The starting design is an antibody Fv modelled against an archaeal ferredoxin. Nothing here has been made or tested: all structures and binding effects are predictions.

Target: MVIEKKIYRVVYSKEKCISAFTCVAFYGDRWAINNDDNKADLIGGKEESPGIWTTEFTEDELELFYKSAEVCPVFAIEIYEKDSGKKIFPVE

Starting design: VH: EVQLVESGGGLVQPGGSLRLSCAASGFTFSDYGIHWVRQAPGKGLEWVASIILYLDFTSYADSVKGRFTISADTSKNTAYLQMNSLRAEDTAVYYCARDIGSRTGGPIYTLYYFEYWGQGTLVTVSS VL: DIQMTQSPSSLSASVGDRVTITCRASQSIRNYLAWYQQKPGKAPKLLIYSASSLQSGVPSRFSGSRSGTDFTLTISSLQPEDFATYYCQQAVSVFATFGQGTKVEIK

The two are predicted to dock like this:
Amino acid sequence: MVIEKKIYRVVYSKEKCISAFTCVAFYGDRWAINNDDNKADLIGGKEESPGIWTTEFTEDELELFYKSAEVCPVFAIEIYEKDSGKKIFPVE
Amino acid sequence: EVQLVESGGGLVQPGGSLRLSCAASGFTFSDYGIHWVRQAPGKGLEWVASIILYLDFTSYADSVKGRFTISADTSKNTAYLQMNSLRAEDTAVYYCARDIGSRTGGPIYTLYYFEYWGQGTLVTVSS
Amino acid sequence: DIQMTQSPSSLSASVGDRVTITCRASQSIRNYLAWYQQKPGKAPKLLIYSASSLQSGVPSRFSGSRSGTDFTLTISSLQPEDFATYYCQQAVSVFATFGQGTKVEIK
């Protein structure tokens, strides 16, 4: 039996970051402070377009990525299911 | 009981230096940010500098950047504000404050509510 | 660079009056706003955090509210001990900013 873990995608809009650093406090393995611009960086992310950073992650990281997105006061961090494109965060 | 006690204020000439101390007790020092807020005589509150211990991060108001340095010694539960190149406009009561924190999973998602304040220490910069 | 604009700068009111102080943020800060009370010669005291949550030990006559970027501190029935200066502060950024303050004087 092959068990496939669901894949998610995080989308970080860096221009929205207001230097709250709550994401770093809650998920420091994947968020770091950039002292050059005083904004958060997504560790392991790639810049798909100017100021938009993404990475994929398995469901094992969903709880912490979700918490890091939820605590961001400006909703700079969005989460999607990879295959469906369903928006996981923010929720309506 | 959370306590913050400032010390090191005094009279200094323009261009001089002072080091303020904020001695903290009653909490795990490294779990919170420590902030300096000043108030010139008859004026409002002005944030000066912060040290966010669990982020290893410091920040400064533009008015003091390059002249003031915030630091901490966790073994002494004390934060410091080194003030160099002092000017008359730096004359104020200097308060240290501890934020409310969000490190432990409470309902509060931002760190920068100043929950506890010291009594303040007066810095006078005068010829 | 979030600016906090507070009004009025001062007011006079009688004991028992309903007092309202407003604060406007220059951009969205959601509900990340604090209110402080400062009495002469004393350190500020946190009254309200998260726009509307009362800090422990604060009398229930104090309340906070938000409409967009406009925030309101209300004292429902002013008491003699409420003579003080009140400050708002955005708590969303490590670069904290305060409003200019509102002095409340008892007639």

Numbering runs sequentially along each chain. Heavy-chain Tyr54, Leu55 and Phe57 cover a greasy target patch formed by Phe21, Val24, Ala25 and Ile33. Light-chain Ser93 and Val94 and heavy-chain Tyr112 hydrogen-bond to the backbone of the target's Ile18–Ala20 loop, while light-chain Arg30, Tyr32 and Val92 surround the target's Pro73.

## Mutant 1

What happens to binding with heavy-chain S59V and light-chain V92I? It is predicted to rise. Light-chain Ile92 meets the target's Ile18 and Pro73 as valine did, and its extra carbon may fill that nonpolar space better. Heavy-chain position 59 makes no steady contact either way, and light-chain Arg30 loses its packing against Pro73. Neither mutation can take sole credit, and both carry forward.

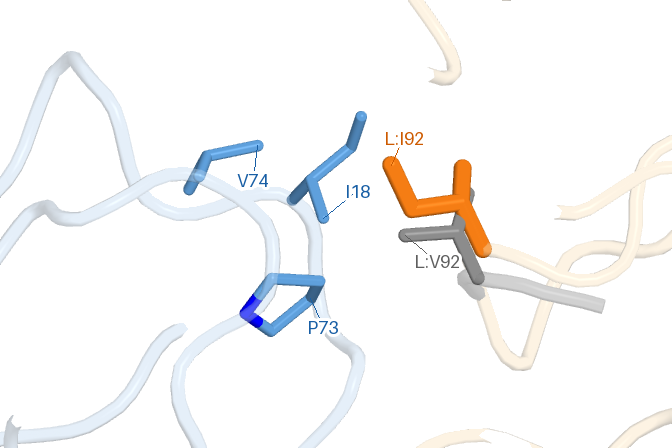
Light-chain V92I beside target Ile18, Pro73 and Val74, with the old side chain gray, the new orange and target residues blue. In every panel, a dashed line is a polar contact in that particular model; the text follows the consensus of the predictions, so the two can differ.

## Mutant 2

Would heavy-chain L55Q with light-chain S93D help or hurt? Hurt badly, by prediction, leaving no reliable placement on the target. Heavy-chain Leu55 lay against the target's Val24, Ala25 and Ile33, a poor setting for a polar amide. Light-chain Ser93 bonded to the target's Ile18 backbone, where a charge may be unwelcome too.

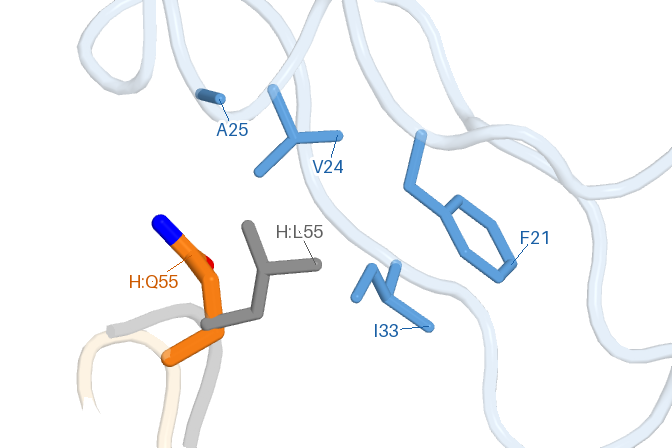
Heavy-chain L55Q, overlaid on the earlier pose, near target Phe21, Val24, Ala25 and Ile33.

## Mutant 3

Can we make heavy-chain F57A with light-chain R30K and I92V without losing binding? No, predicted binding drops sharply. Heavy-chain Phe57 covered the target's Phe21 and Ile33, whereas alanine only grazes Ile33. Light-chain Lys30 keeps the bond to the target's Pro73 backbone but trades packing on Phe75 for Pro73, and light-chain Val92 keeps the same partners. Lost nonpolar contact may contribute.

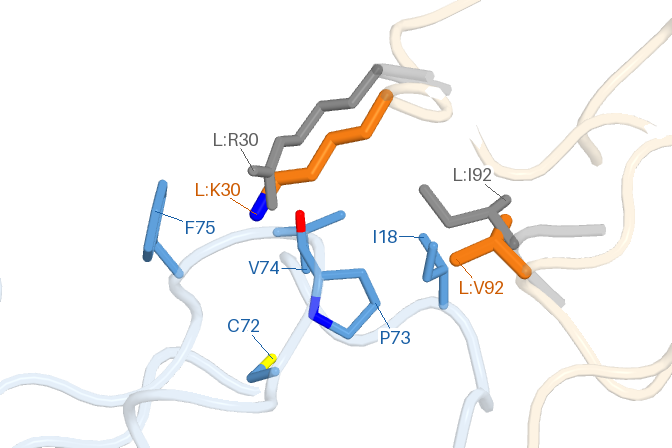
Light-chain I92V and R30K near target Ile18, Pro73 and Phe75.

## Mutant 4

Would heavy-chain Y112W with light-chain R30I disrupt binding? Yes, severely in the model, which finds no convincing pose. Heavy-chain Tyr112 bonded to the target's Ala20 backbone, and light-chain Arg30 to that of Pro73. Tryptophan can still donate a hydrogen bond but isoleucine's side chain cannot, making R30I a plausible, unproven cause.

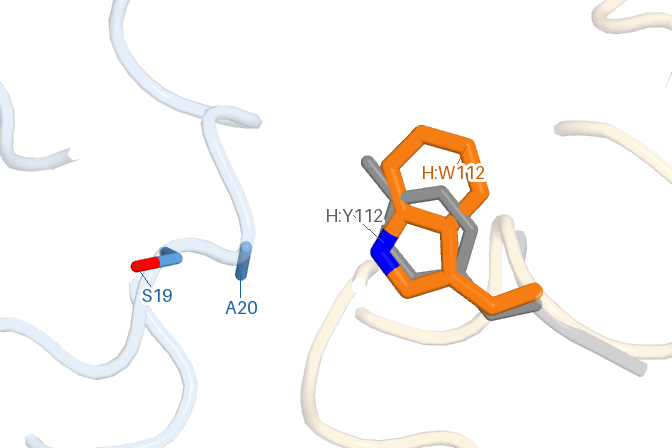
Heavy-chain Y112W beside target Ser19 and Ala20.

## Mutant 5

What do heavy-chain F57G and T104E with light-chain F95M do to binding? It likely rises greatly, and all three carry forward. Heavy-chain Gly57 hardly reaches the target's Ile33, heavy-chain position 104 still lacks steady contact, and light-chain Met95 inherits the target's Ser19 and Asn38.

The pose shifts, however. Heavy-chain Thr58 now hydrogen-bonds to the target's Asn35, and heavy-chain Val59 settles against Phe21 and Asn38, while light-chain Arg30 and Tyr32 release the target's Phe75 and Pro73, respectively. Since the alanine mutant fared badly, shrinking heavy-chain Phe57 cannot be the whole explanation. Glycine's flexibility or the accompanying mutations may permit the new fit.

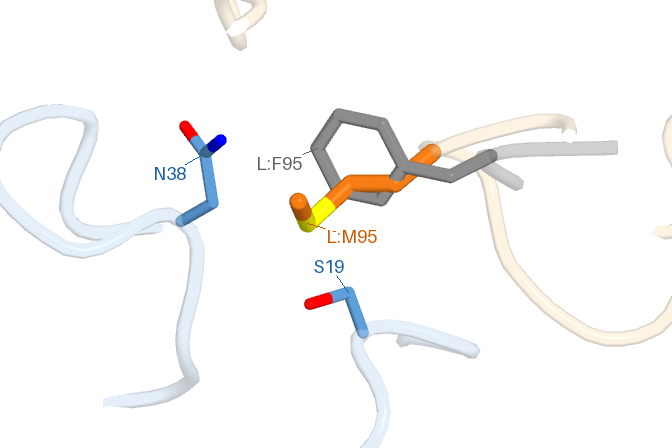
Light-chain F95M beside target Ser19 and Asn38.

## Mutant 6

Do heavy-chain Y112F and light-chain S93V and V94L help or hurt? They are predicted to hurt greatly, with no dependable pose. The first two remove hydroxyls from residues that bonded to the target's backbone at Ala20 and Ile18. Leucine might also disturb light-chain Val94's backbone pairing with the target's Ser19 and its fit against Phe21.

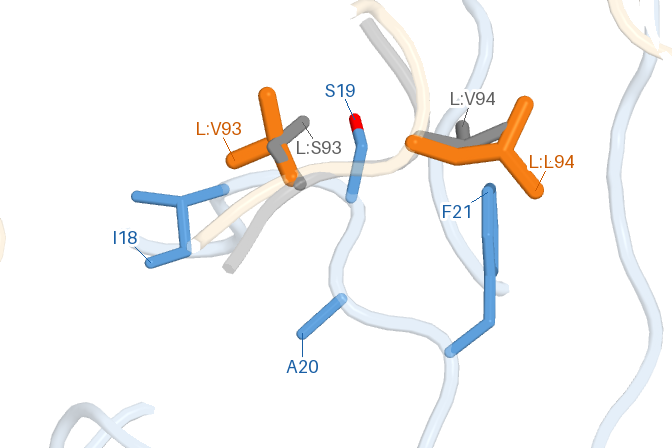
Light-chain S93V and V94L along target Ile18, Ser19, Ala20 and Phe21.

## Mutant 7

Can we introduce heavy-chain Y109K and T110N and keep our binding? No, it is expected to fall. Heavy-chain Thr110 bonded to the target's Ala20 backbone, and asparagine makes no lasting contact. Neither tyrosine nor lysine at heavy-chain 109 steadily touches the target, so the cause could be the lost bond or altered loop shape.

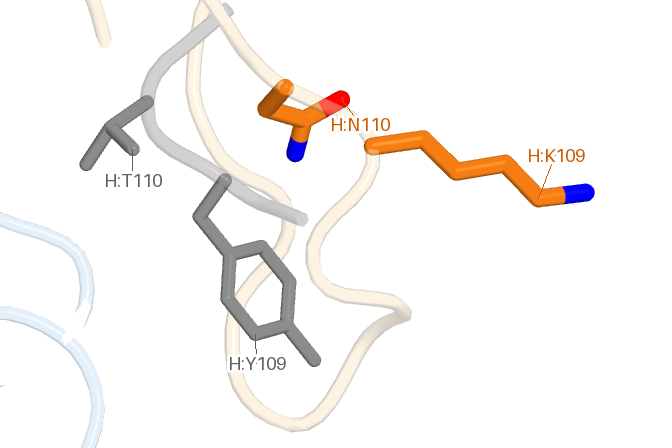
Heavy-chain T110N and Y109K, with the old binder overlaid on the new pose and no target residue close enough to draw.

## Mutant 8

Would heavy-chain L55R and T110Y with light-chain M95Y disrupt binding? Yes, the predicted loss is large and the placement uncertain. Arginine brings charge to the target's greasy Val24, Ala25 and Ile33. The tyrosines add bulk where heavy-chain Thr110 met the target's Ala20 and light-chain Met95 met Ser19 and Asn38. Any of these could be responsible.

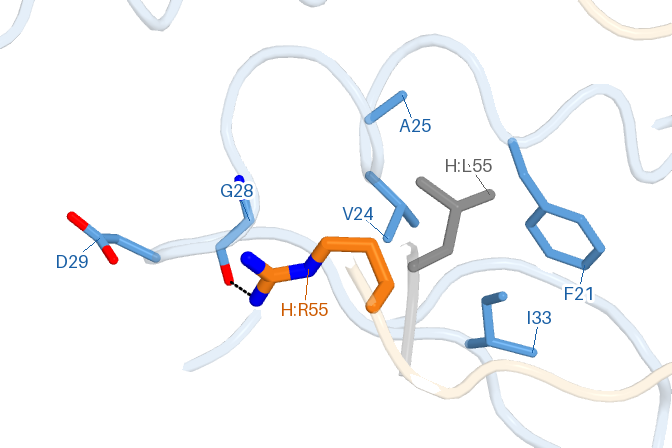
Heavy-chain L55R near target Phe21, Val24, Ala25, Asp29 and Ile33.

## Mutant 9

How does binding respond to heavy-chain V59M with light-chain I92W and M95H? It likely falls steeply, and no trustworthy pose emerges. Heavy-chain Val59 and light-chain Met95 both touched the target's Asn38, while light-chain Ile92 fitted against Ile18 and Pro73. A longer side chain and two rigid rings may crowd these sites.

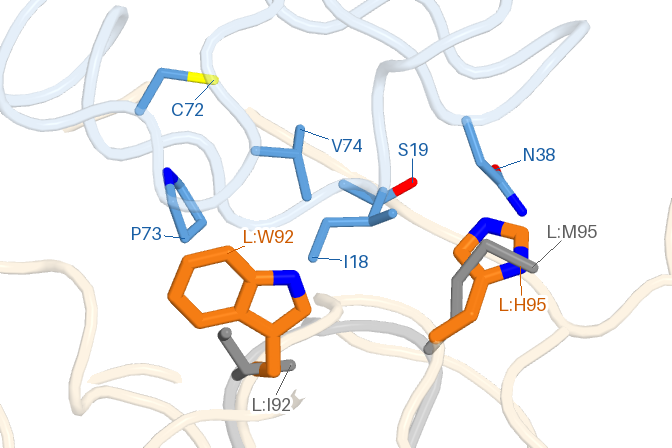
Light-chain I92W and M95H, overlaid on the earlier pose, near target Ile18, Ser19, Asn38 and Pro73.

## Mutant 10

Would heavy-chain V59G with light-chain R30Y and S93G help or hurt? Hurt greatly, according to a prediction that cannot place the antibody reliably. The glycines remove the side chains that met the target's Phe21, Asn38 and Ile18 backbone, probably loosening both chains' hold. Tyrosine also replaces the flexible light-chain arginine resting against the target's Pro73.

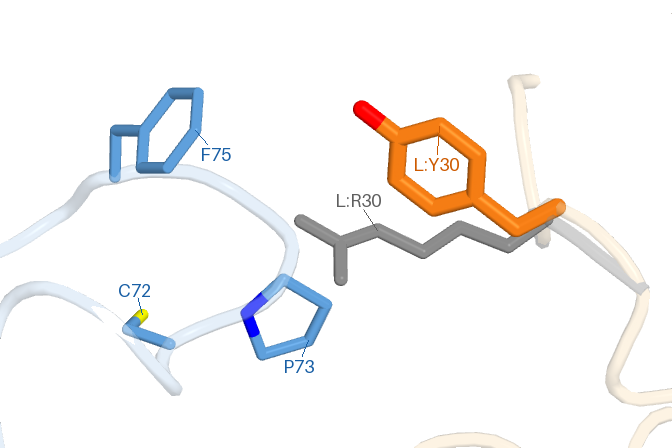
Light-chain R30Y, overlaid on the earlier pose, near target Cys72, Pro73 and Phe75.

## Mutant 11

Can we combine heavy-chain V59I and Y112F with light-chain S93G at no cost? No, modelled binding drops a long way. Heavy-chain Ile59 still meets the target's Phe21 and Asn38, and heavy-chain Phe112 still touches Ala20, though heavy-chain Tyr60 leaves the target's Asn35. The side-chain hydrogen bonds to the target's Ala20 and Ile18 backbone vanish with the hydroxyls, suggesting that packing cannot replace them.

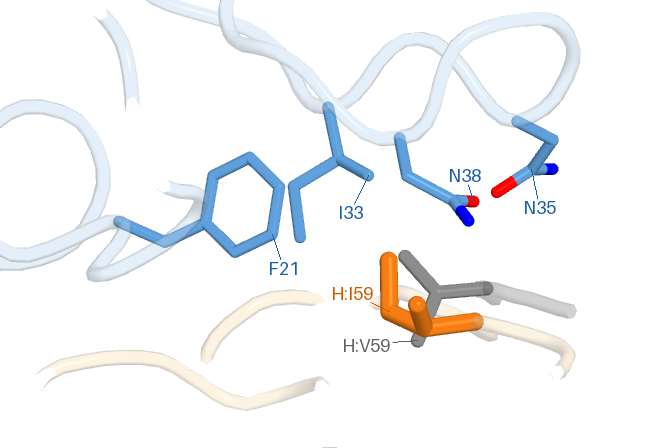
Heavy-chain V59I among target Phe21, Ile33, Asn35 and Asn38.

## Mutant 12

Would heavy-chain V59D with light-chain S93G disrupt binding? Yes, it is predicted to weaken drastically, without a credible pose. Aspartate puts a charge where valine lay against the target's Phe21, and glycine again lacks the hydroxyl for the target's Ile18 backbone. Both are plausible penalties.

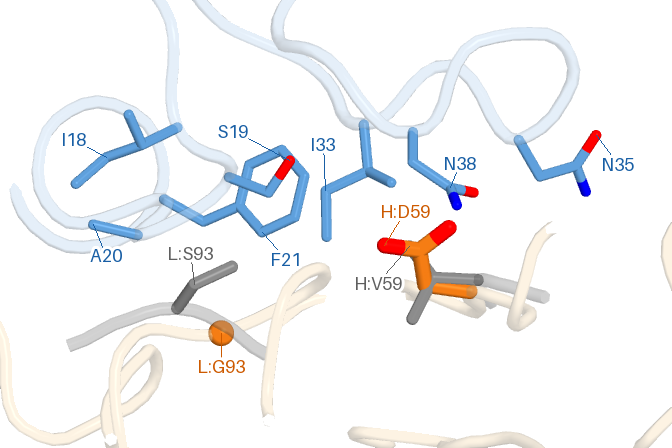
Heavy-chain V59D and light-chain S93G, overlaid on the earlier pose, near target Ile18, Phe21 and Asn38.

## Mutant 13

What happens to binding with heavy-chain G101T and T110P? It likely goes up, and both carry forward. Heavy-chain position 101 has no steady contact before or after. Heavy-chain Pro110 gives up the bond to the target's Ala20, merely brushing it, while heavy-chain Pro107 gains the target's Ala25. Replacing glycine and adding proline may stiffen the loop favorably. That bond looks dispensable, so loop shape may better explain mutant 7.

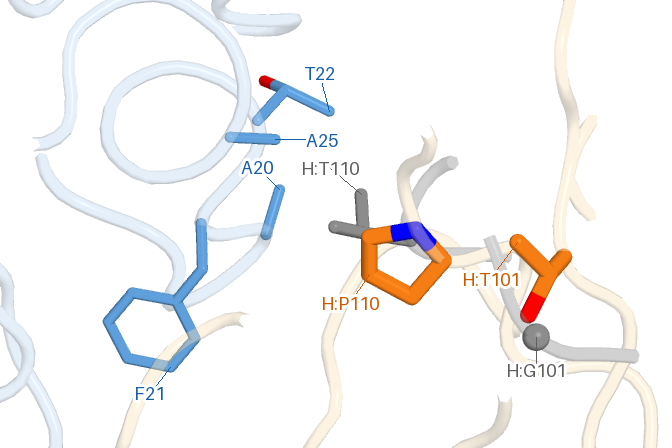
Heavy-chain T110P and G101T near target Ala20, Phe21, Thr22 and Ala25.

## Mutant 14

Would heavy-chain Y112W with light-chain Q27F help or hurt? Neither, really: predicted binding is about level. Heavy-chain Trp112 preserves the bond to the target's Ala20 and adds contact with Phe21. Light-chain Phe27 lies against the target's Ile18, which glutamine only skimmed, and Val74. The extra contacts bring no evident gain, so the best design so far stays. Still, tryptophan appears tolerable here, unlike in mutant 4's combination.

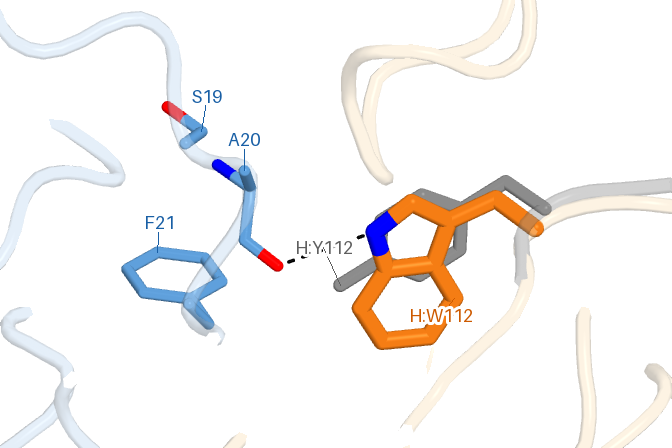
Heavy-chain Y112W beside target Ser19, Ala20 and Phe21.

## Mutant 15

Can we make heavy-chain L55F and Y112I without losing binding? No, it likely drops. Heavy-chain Phe55 keeps the target's Val24, Ala25 and Ile33, but heavy-chain Ile112 loses both bond and packing at Ala20, the likelier cause. Heavy-chain Tyr60 and Pro107 also release the target's Asn35 and Ala25, and added light-chain contacts with the target's Ser19 apparently fail to compensate.

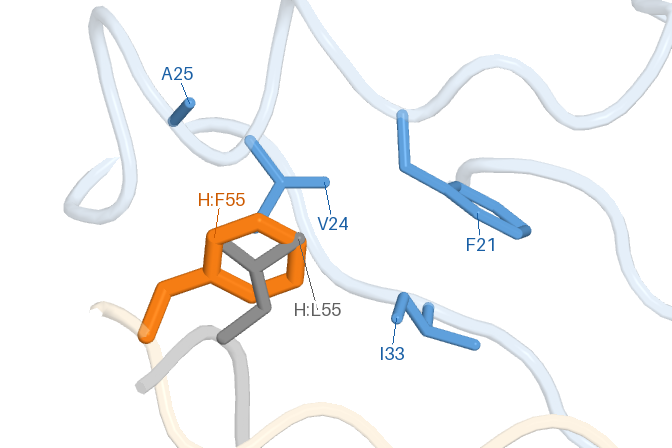
Heavy-chain L55F against target Phe21, Val24, Ala25 and Ile33.

## What the target wants

The best design overall is mutant 13, predicted to bind far better than the start, with a confidently modelled interface. It carries heavy-chain F57G, S59V, G101T, T104E and T110P, and light-chain V92I and F95M.

Final design: VH: EVQLVESGGGLVQPGGSLRLSCAASGFTFSDYGIHWVRQAPGKGLEWVASIILYLDGTVYADSVKGRFTISADTSKNTAYLQMNSLRAEDTAVYYCARDITSREGGPIYPLYYFEYWGQGTLVTVSS VL: DIQMTQSPSSLSASVGDRVTITCRASQSIRNYLAWYQQKPGKAPKLLIYSASSLQSGVPSRFSGSRSGTDFTLTISSLQPEDFATYYCQQAISVMATFGQGTKVEIK

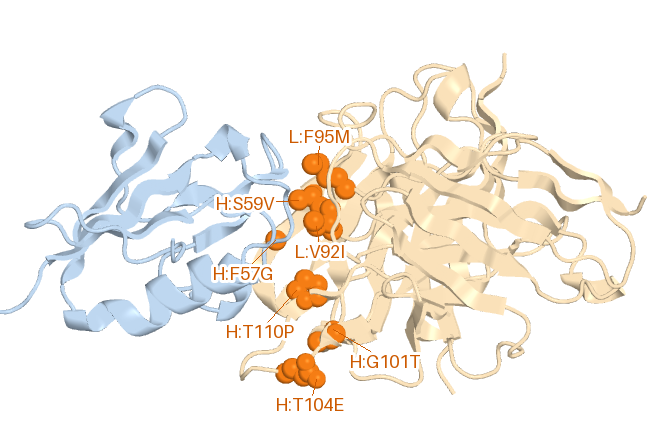
The whole final complex, with the target pale blue, the binder pale orange and side chains that differ from the start as orange spheres.

The predictions favor hydrogen bonds to the target's Ile18–Ala20 backbone, supplied by light-chain Ser93, the backbone of light-chain Val94, and a donor-bearing ring, tyrosine or perhaps tryptophan, at heavy-chain 112.

Around these, they favor moderately sized nonpolar side chains: heavy-chain Leu55 on the target's Val24, Ala25 and Ile33; heavy-chain Val59 on Phe21 and Asn38; light-chain Ile92 on Ile18 and Pro73; and light-chain Met95 on Asn38. In the favored pose, with glycine at heavy-chain 57, heavy-chain Thr58, Tyr60 and Lys65 bond to the target's Asn35, Asn38 and Asp36, respectively, and heavy-chain Pro107 and Tyr109 cover the target's Phe26.

They disfavor polar or charged replacements at heavy-chain 55, charge or glycine at heavy-chain 59, a bulky ring at light-chain 92, and losing the donors at light-chain 93 or heavy-chain 112. Because every mutant combines mutations, these preferences remain inferences.